The target is a DUF177 domain-containing protein from Chloroflexota, possibly just one domain of it. The site is mostly a surface of strands and their adjoining loops, and the binder is a nanobody, numbered sequentially along its chain.

Target sequence: MMKLSRLRFNFGFLLEADYGTSRRIELDYPSIQLSDDVTLTPLQGTLTATRTTEGIYIQGRLESSMSLDCVRCLDEAIVPLEIALDELYYYPPQVAPPGEHRVGEDGMIDLAPLVRELSLLALPIKVLCRPDCLGLCQECGANLNLGDCGCDESDIDPRLAMLESLLKNSGNAN

Starting nanobody: QVQLVESGGGLVQVGGSLRLSCVVSGSNFSKYAVGWYRQAPGKRREMVADIFVRGFTDYAGSVKGRFTISRDNAKKTSYLQMNNVKPEDTGVYYCRLAEGGGYWGQGTQVTVSS

Computed backbone of the complex, before any changes:
């Protein structure tokens, strides 16, 4: 049994309405999974659907965030998102140009594919838990944001490190 | 408070041209679609043209190719250029801003004479 999208809406009434007729859609999801790779927490805002001569125009702004792995320290990064919709869904679906969005024959629109795409496009190139993330220590893997791990990033042989210490101390002969 | 004021209506001969203006105040105009509607005597109000935030335009079949909707966000103004007008274009023309449930202007009369 196929699982139905939670962003699938019936606009059949709007297809029978006069051109220019519009309706508001309030979204208030504490959490919503759009695909295996996109979960939005929350997804909130208002969309307006307007009947045009070619279909239904969906416009509005949604506020959300995603939990992703920080590229530097691998801890959770909460990425805030503003998702702006401004798209025509063609009706009847047979007249839609190739690659364009379309209203289903039954008057249904599933907004999940569009919202997923816009969410991914809104992500920063580098996902960071914080702007100044220090990352992981190259020696021990410790999260440097939590404190200094005490490792030296030198890969000097310990026997050579002892020699350096001796040379440093001999400079203090007073 | 959102207010819309239409202007530019009047008497025009068949085949002539007329330009309507709609000045919007009290709104973040650039964030919302703007439309023009008309109502002829004894008929219900009908959509004439819409212009959306990113510039997509939509026209009623009866005016397509003759009328042009545009907007100037800096002036918070929408225009409806009416060319090659016909007697059927006679009516009161209203501007609509798609903020909230919609805001309407007071209308401006266009009368096409033969």
């Amino acid at each position: 049994m196929m699982k139905l999208s939670r962003l699938r809406f019936n606009f059949g009434f709007l297809l029978e309405a006069d051109y220019g007729t519009s309706r508001r859609i309030e979204l208030d999801y504490p959490s919503i999974q759009l695909s295996d790779d996109v979960t939005l927490t929350p997804l909130q805002g208002t969309l307006t659907a307007t009947r045009t001569t070619e279909g239904i125009y969906i416009q509005g702004r949604l506020e959300s965030s995603m939990s992703l792995d920080c590229v530097r320290c691998l801890d959770e990064a909460i990425v805030p998102l503003e998702i702006a919709l401004d798209e025509l869904y063609y009706y009847p679906p047979q007249v839609a140009p190739p690659g364009e969005h379309r209203v289903g024959e039954d008057g249904m629109i599933d907004l999940a594919p569009l919202v997923r795409e816009l969410s991914l496009l809104a992500l920063p190139i580098k996902v960071l838990c914080r702007p100044d993330c220090l990352g992981l220590c190259q020696e021990c893997g410790a999260n440097l944001n939590l404190g200094d791990c005490g490792c030296d990033e030198s890969d000097i042989d310990p026997r050579l490190a002892m020699l350096e210490s001796l040379l440093k101390n001999s400079g203090n002969a007073n | 408070q959102v207010q819309l004021v239409e202007s530019g209506g009047g008497l025009v001969q068949v085949g002539g041209s007329l330009r309507l203006s709609c000045v919007v105040s009290g709104s973040n105009f650039s964030k919302y679609a703007v439309g023009w509607y008309r109502q002829a005597p004894g008929k219900r109000r009908e959509m004439v043209a819409d212009i959306f935030v990113r510039g997509f335009t939509d026209y009623a079949g009866s005016v397509k190719g003759r009328f042009t909707i545009s907007r100037d966000n800096a002036k918070k103004t929408s225009y409806l250029q009416m060319n090659n007008v016909k007697p059927e274009d006679t009516g009161v023309y209203y501007c609509r801003l798609a903020e909230g449930g919609g805001y309407w202007g007071q209308g401006t009369q266009v009368t096409v004479s033969s």

Every structure and outcome here is computed, with no affinity measured. Each step changes the running best, initially the starting nanobody.

## Step 1: Positions 58 and 96

Q: The binder's D58 (CDR2) lies against target T52 and hydrogen-bonds to T53, while its R96 (CDR3) grazes G20 and S22. Do D58->T and R96->I compromise predicted binding?

A: Yes, severely. No reliable pose emerges. Lost hydrogen bonding may contribute, but the pair cannot be separated.

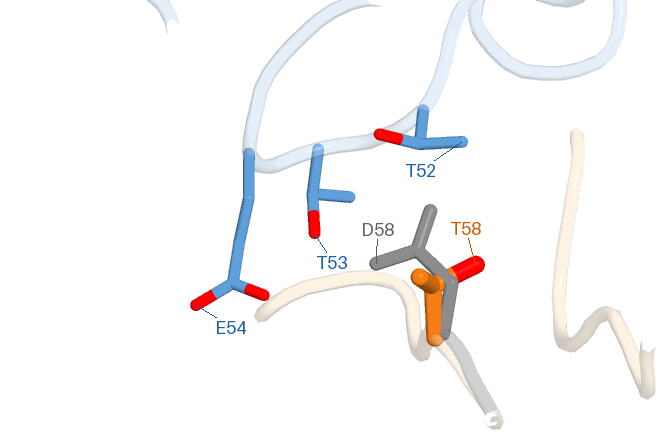
D58->T overlaid on the earlier pose near T52, T53 and E54, with the old side chain gray, the new orange and target residues blue. Each close-up shows one of several predicted models, with close polar atoms joined by dashes; the text follows the consensus of the predictions, so the two can differ.

## Step 2: Position 54

Q: The binder's R54 (CDR2) forms a salt bridge with target D86. Is R54->K neutral for modelled binding?

A: No, it's beneficial, and joins the running best. K54 still rests against D86, with a backbone hydrogen bond replacing the salt bridge. The slimmer lysine may let the loop settle closer in this design.

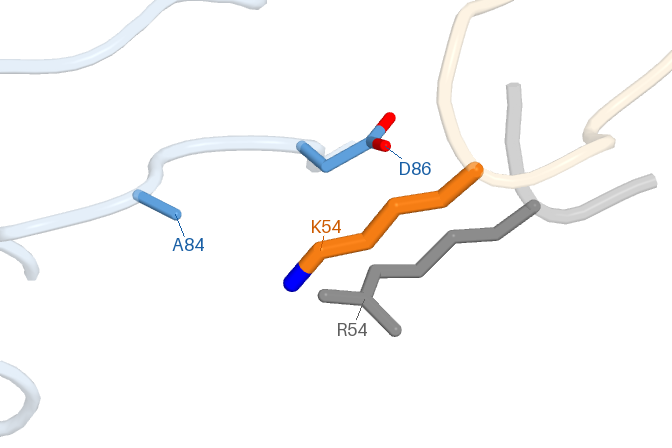
R54->K beside target A84 and D86.

## Step 3: Position 96

Q: The binder's R96 only brushes target G20 and S22. Should R96->G go into affinity maturation?

A: No; it badly undermines predicted binding, leaving the placement uncertain. Such faint contacts don't explain this, though arginine might support CDR3's shape.

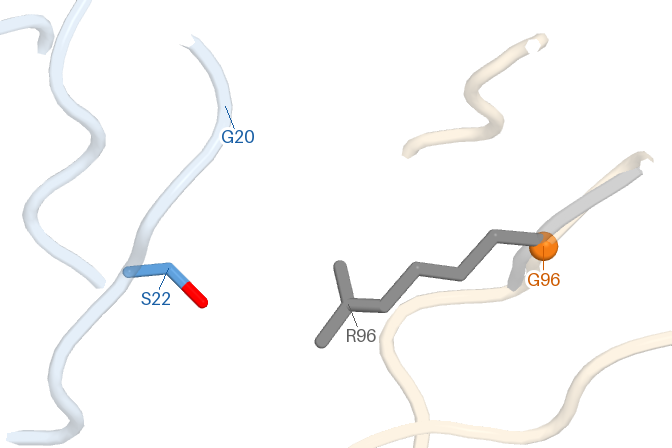
R96->G overlaid on the earlier pose near target G20 and S22.

## Step 4: Positions 58 and 100

Q: The binder's D58 hydrogen-bonds to target T53, and its G100 (CDR3) skims R24. Do D58->Y and G100->E compromise computed binding?

A: Yes, greatly, and no trustworthy complex forms. Tyrosine may be too bulky for the aspartate's niche, but either change could be responsible.

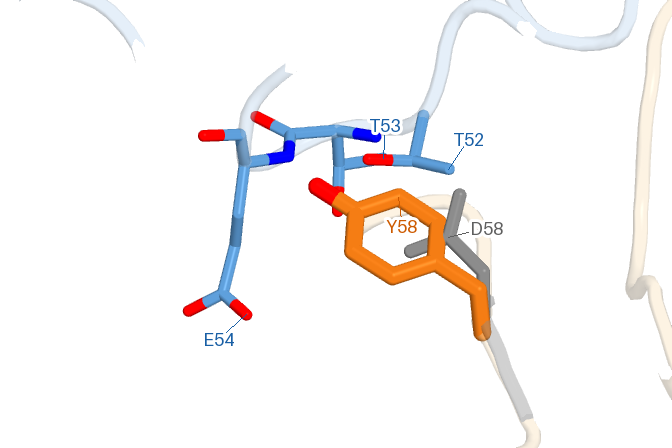
D58->Y overlaid on the earlier pose near target T52, T53 and E54.

## Step 5: Position 56

Q: The binder's F56 (CDR2) nestles against target Y57 and L88. Is F56->G neutral for predicted binding?

A: No, it's highly detrimental. The model cannot place the binder with confidence, probably because glycine leaves this hydrophobic patch uncovered and loosens the loop.

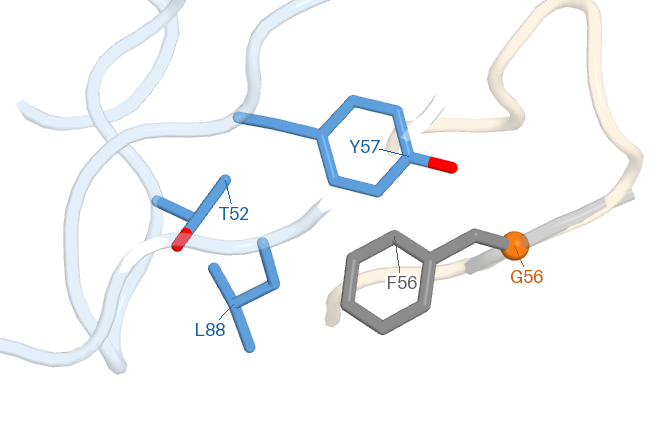
F56->G overlaid on the earlier pose near target T52, Y57 and L88.

## Step 6: Position 96

Q: The binder's R96 sits lightly by target G20 and S22. Should the charge reversal R96->E go forward?

A: No; modelled binding suffers heavily, with no dependable pose. Glutamate is polar too, so arginine's reach or positive charge may be what matters.

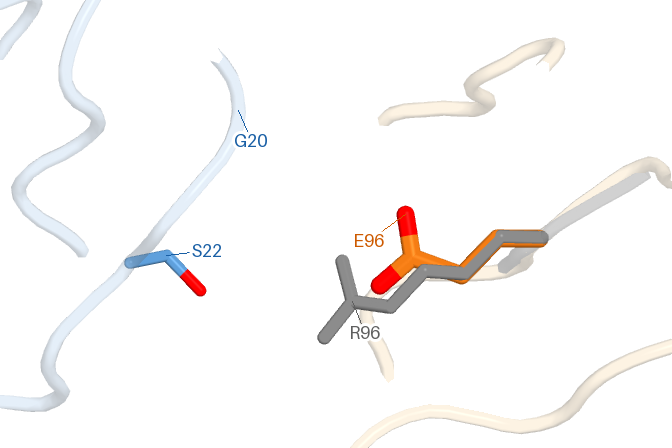
R96->E overlaid on the earlier pose near target G20 and S22.

## Step 7: Positions 53 and 98

Q: The binder's V53 (CDR2) leans on target Q59, while its A98 (CDR3) has no lasting contact. Do V53->T and A98->F compromise predicted binding?

A: No, they're a large improvement, and both enter the running best. T53 hydrogen-bonds to target D86, and F98 covers target T50. The binder's K54 also gains a salt bridge with E87, and R96 a hydrogen bond to G20's backbone. A hydroxyl suits the acidic partner and a ring adds buried surface, though their shares of the gain are unknown.

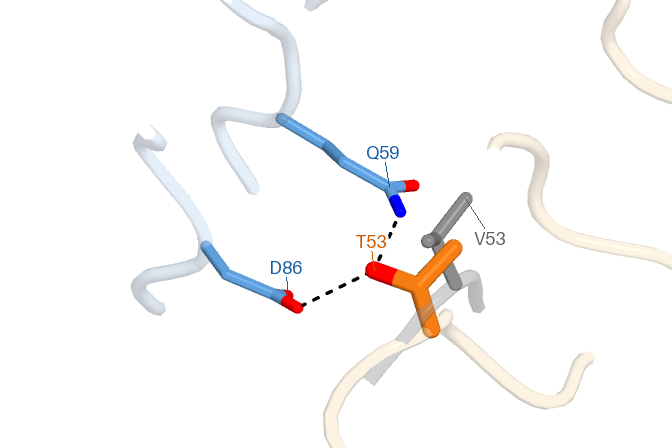
V53->T beside target Q59 and D86.

## Step 8: Position 101

Q: The binder's G101 (CDR3) just reaches target R24. Is G101->L neutral for computed binding?

A: No, it's very detrimental, and no convincing pose remains. A bulky hydrophobic group probably fits poorly beside the charged arginine.

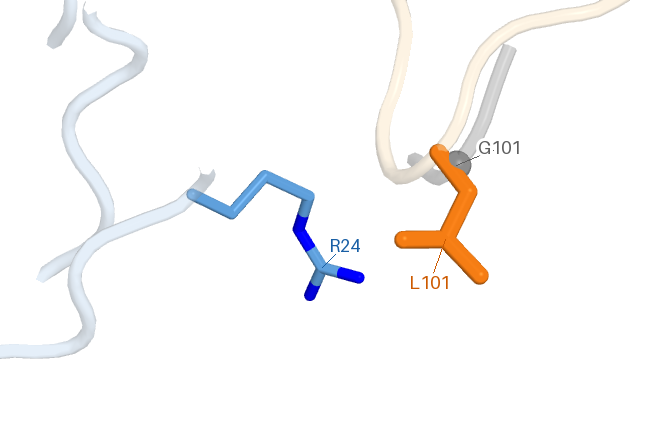
G101->L overlaid on the earlier pose near target R24.

## Step 9: Position 101

Q: The binder's G101 still makes only glancing contact with target R24. Should G101->D go into affinity maturation?

A: Yes; it boosts predicted binding and is carried forward. D101 forms a salt bridge with R24. Set against leucine, this suggests the position accepts a side chain that complements the target's charge.

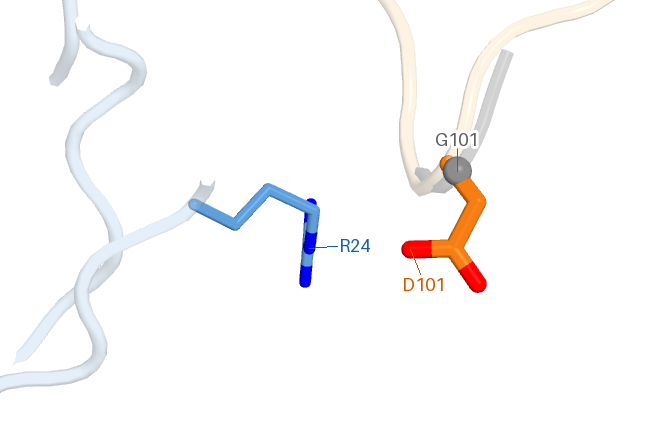
G101->D beside target R24.

## Step 10: Position 96

Q: The binder's R96 now hydrogen-bonds to target S22 and the backbone of G20. Does R96->G compromise modelled binding in this setting?

A: Yes, drastically. G96 holds no persistent contact. The binder's framework Y37 picks up a hydrogen bond to G20's backbone, but that apparently cannot replace the arginine's bonds.

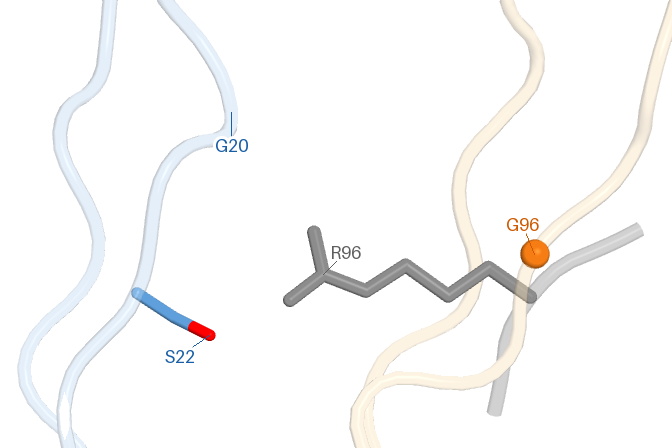
R96->G beside target G20 and S22.

## Step 11: Position 58

Q: The binder's D58 touches target T52 and hydrogen-bonds to both the side chain and backbone of T53. Is D58->S neutral for predicted binding?

A: No, it's strongly detrimental. S58 hydrogen-bonds to target T53 and E54, but loses the T53 backbone bond and the T52 contact. A single hydroxyl seems unable to reproduce the carboxylate's grip on this loop.

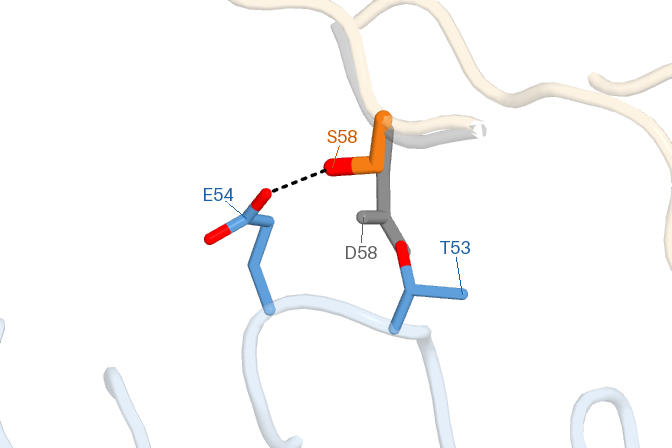
D58->S near target T53 and E54, with the old binder overlaid on the new pose.

## Step 12: Position 98

Q: The binder's F98 rests on target T50. Should F98->W go forward?

A: No; it sharply undermines computed binding. W98 reaches both T50 and G20, but the binder's F52 loses its own contact with T50. The larger ring probably crowds its neighbor.

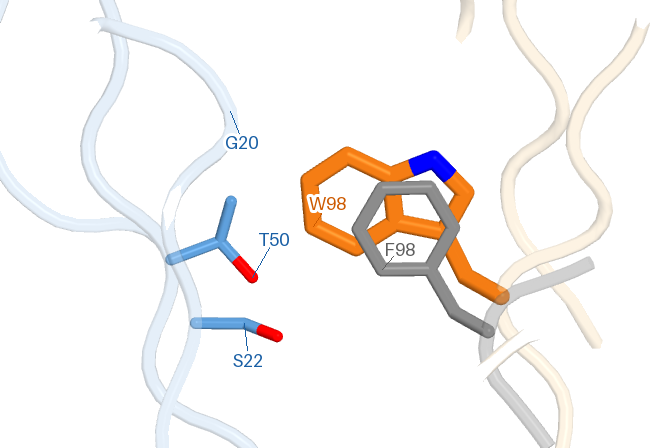
F98->W beside target G20, S22 and T50.

## Step 13: Position 54

Q: The binder's K54 lies against target D86, bonds to it through the backbone and forms a salt bridge with E87. Does the reversion K54->R compromise predicted binding?

A: No, it roughly matches the running best, which keeps lysine. R54 makes the same contacts, so lysine's earlier advantage seems to depend on the surrounding residues.

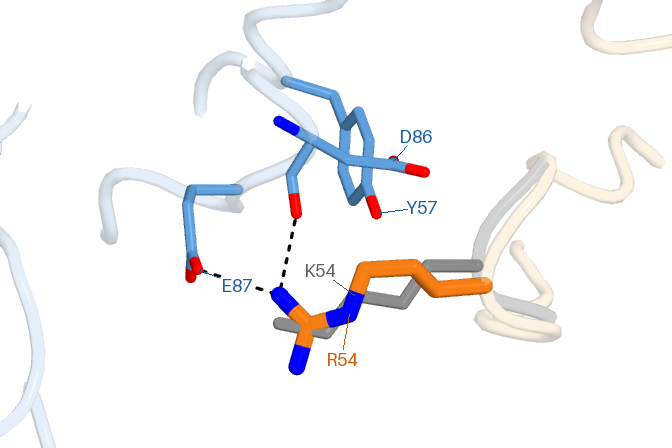
K54->R beside target Y57, D86 and E87.

## Step 14: Position 33

Q: The binder's A33 (CDR1) grazes target Q59. Is A33->V neutral for modelled binding?

A: No, it's detrimental. V33 touches Q59 just as faintly, while the binder's F98 comes away from T50. The added bulk may nudge that ring aside.

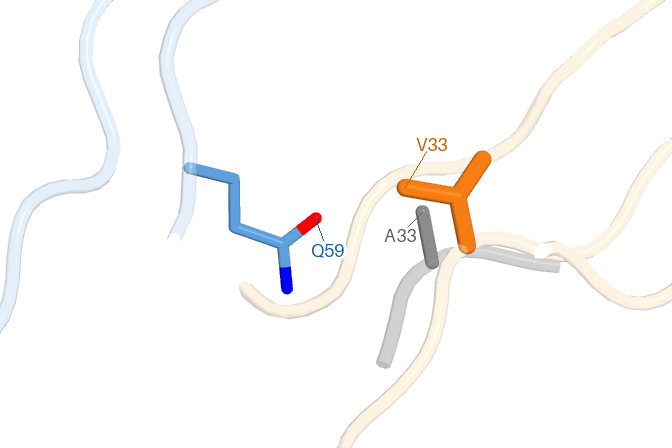
A33->V beside target Q59.

## Step 15: Positions 33 and 53

Q: The binder's A33 brushes target Q59, and its T53 hydrogen-bonds to D86. Should A33->S and T53->A go into affinity maturation?

A: No; together they undermine predicted binding. S33 gains a hydrogen bond to Q59, while A53 hardly reaches D86. The lost bond may be worth more than the new one, though neither change is tested alone.

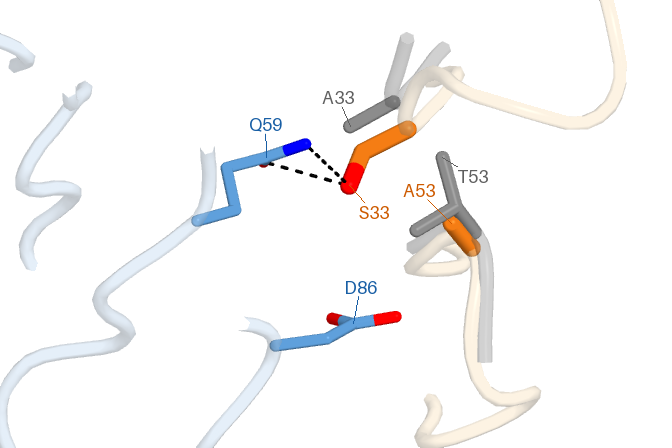
T53->A and A33->S beside target Q59 and D86.

## Step 16: Position 100

Q: The binder's G100 skims target R24. Does G100->A compromise computed binding?

A: No, it's about level, and glycine stays. A100 makes a backbone hydrogen bond to R24, and the binder's K31 escapes the like charge of target R61, but K54 loses its salt bridge with E87. These effects may cancel.

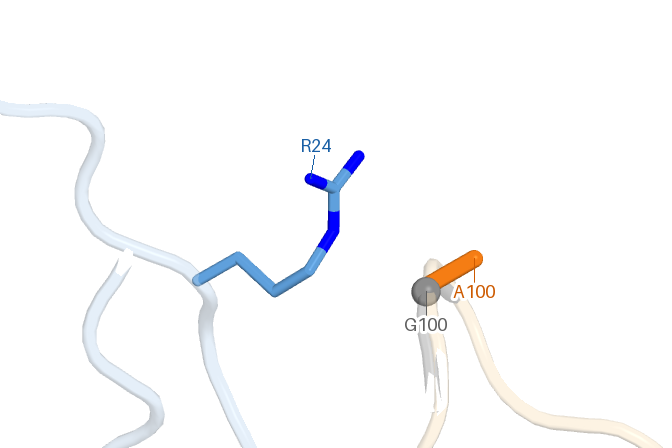
G100->A beside target R24.

## Step 17: Positions 54 and 56

Q: The binder's K54 engages target D86 and E87, and its F56 lies against Y57 and L88. Are K54->S and F56->R neutral for predicted binding?

A: No, they're severely detrimental, yielding no credible pose. The pair removes a charge partner for E87 and puts a charge by a hydrophobic patch, and either could be costly.

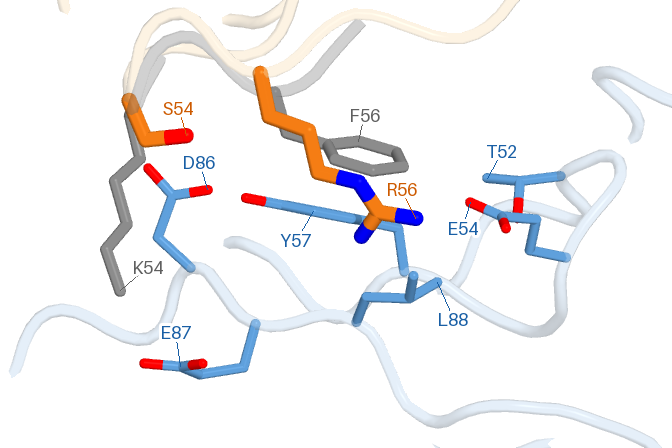
F56->R and K54->S overlaid on the earlier pose near target Y57, D86, E87 and L88.

## What the target wants

The best design overall carries V53->T, R54->K, A98->F and G101->D. Its interface is confidently modelled, and its predicted binding is far better than the start's.

Final nanobody: QVQLVESGGGLVQVGGSLRLSCVVSGSNFSKYAVGWYRQAPGKRREMVADIFTKGFTDYAGSVKGRFTISRDNAKKTSYLQMNNVKPEDTGVYYCRLFEGDGYWGQGTQVTVSS

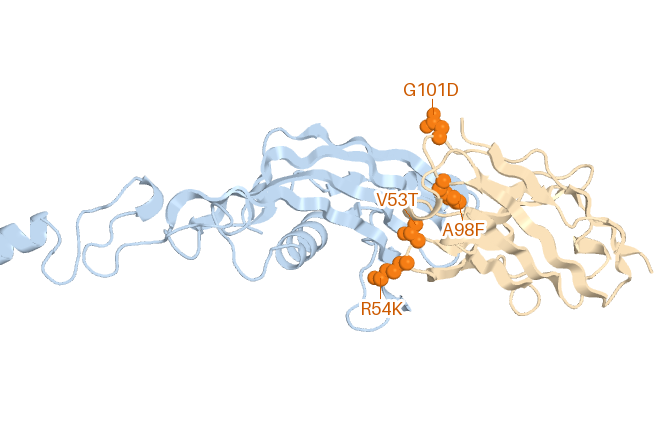
The whole final complex, target pale blue and binder pale orange, with side chains that differ from the start as orange spheres.

The predictions favor aromatic rings over the target's strands: binder F52 across T50, T52 and Y57, F56 against Y57 and L88, and F98 on T50. Around them, they favor matched polar groups: binder D58 for the target's T53 loop, R96 for G20 and S22, and an acid at 101 for R24. Target D86 and E87 appear well served by a hydroxyl at binder position 53 and either lysine or arginine at 54. The binder's framework Y37, R44 and M47 meet target G20, D18 and Y19, respectively, but remain untested.

The predictions argue against replacing the binder's R96, D58 or F56, enlarging 98 to tryptophan or 33 to valine, and placing leucine at 101. A new contact can come with poorer modelled binding when an established one is lost.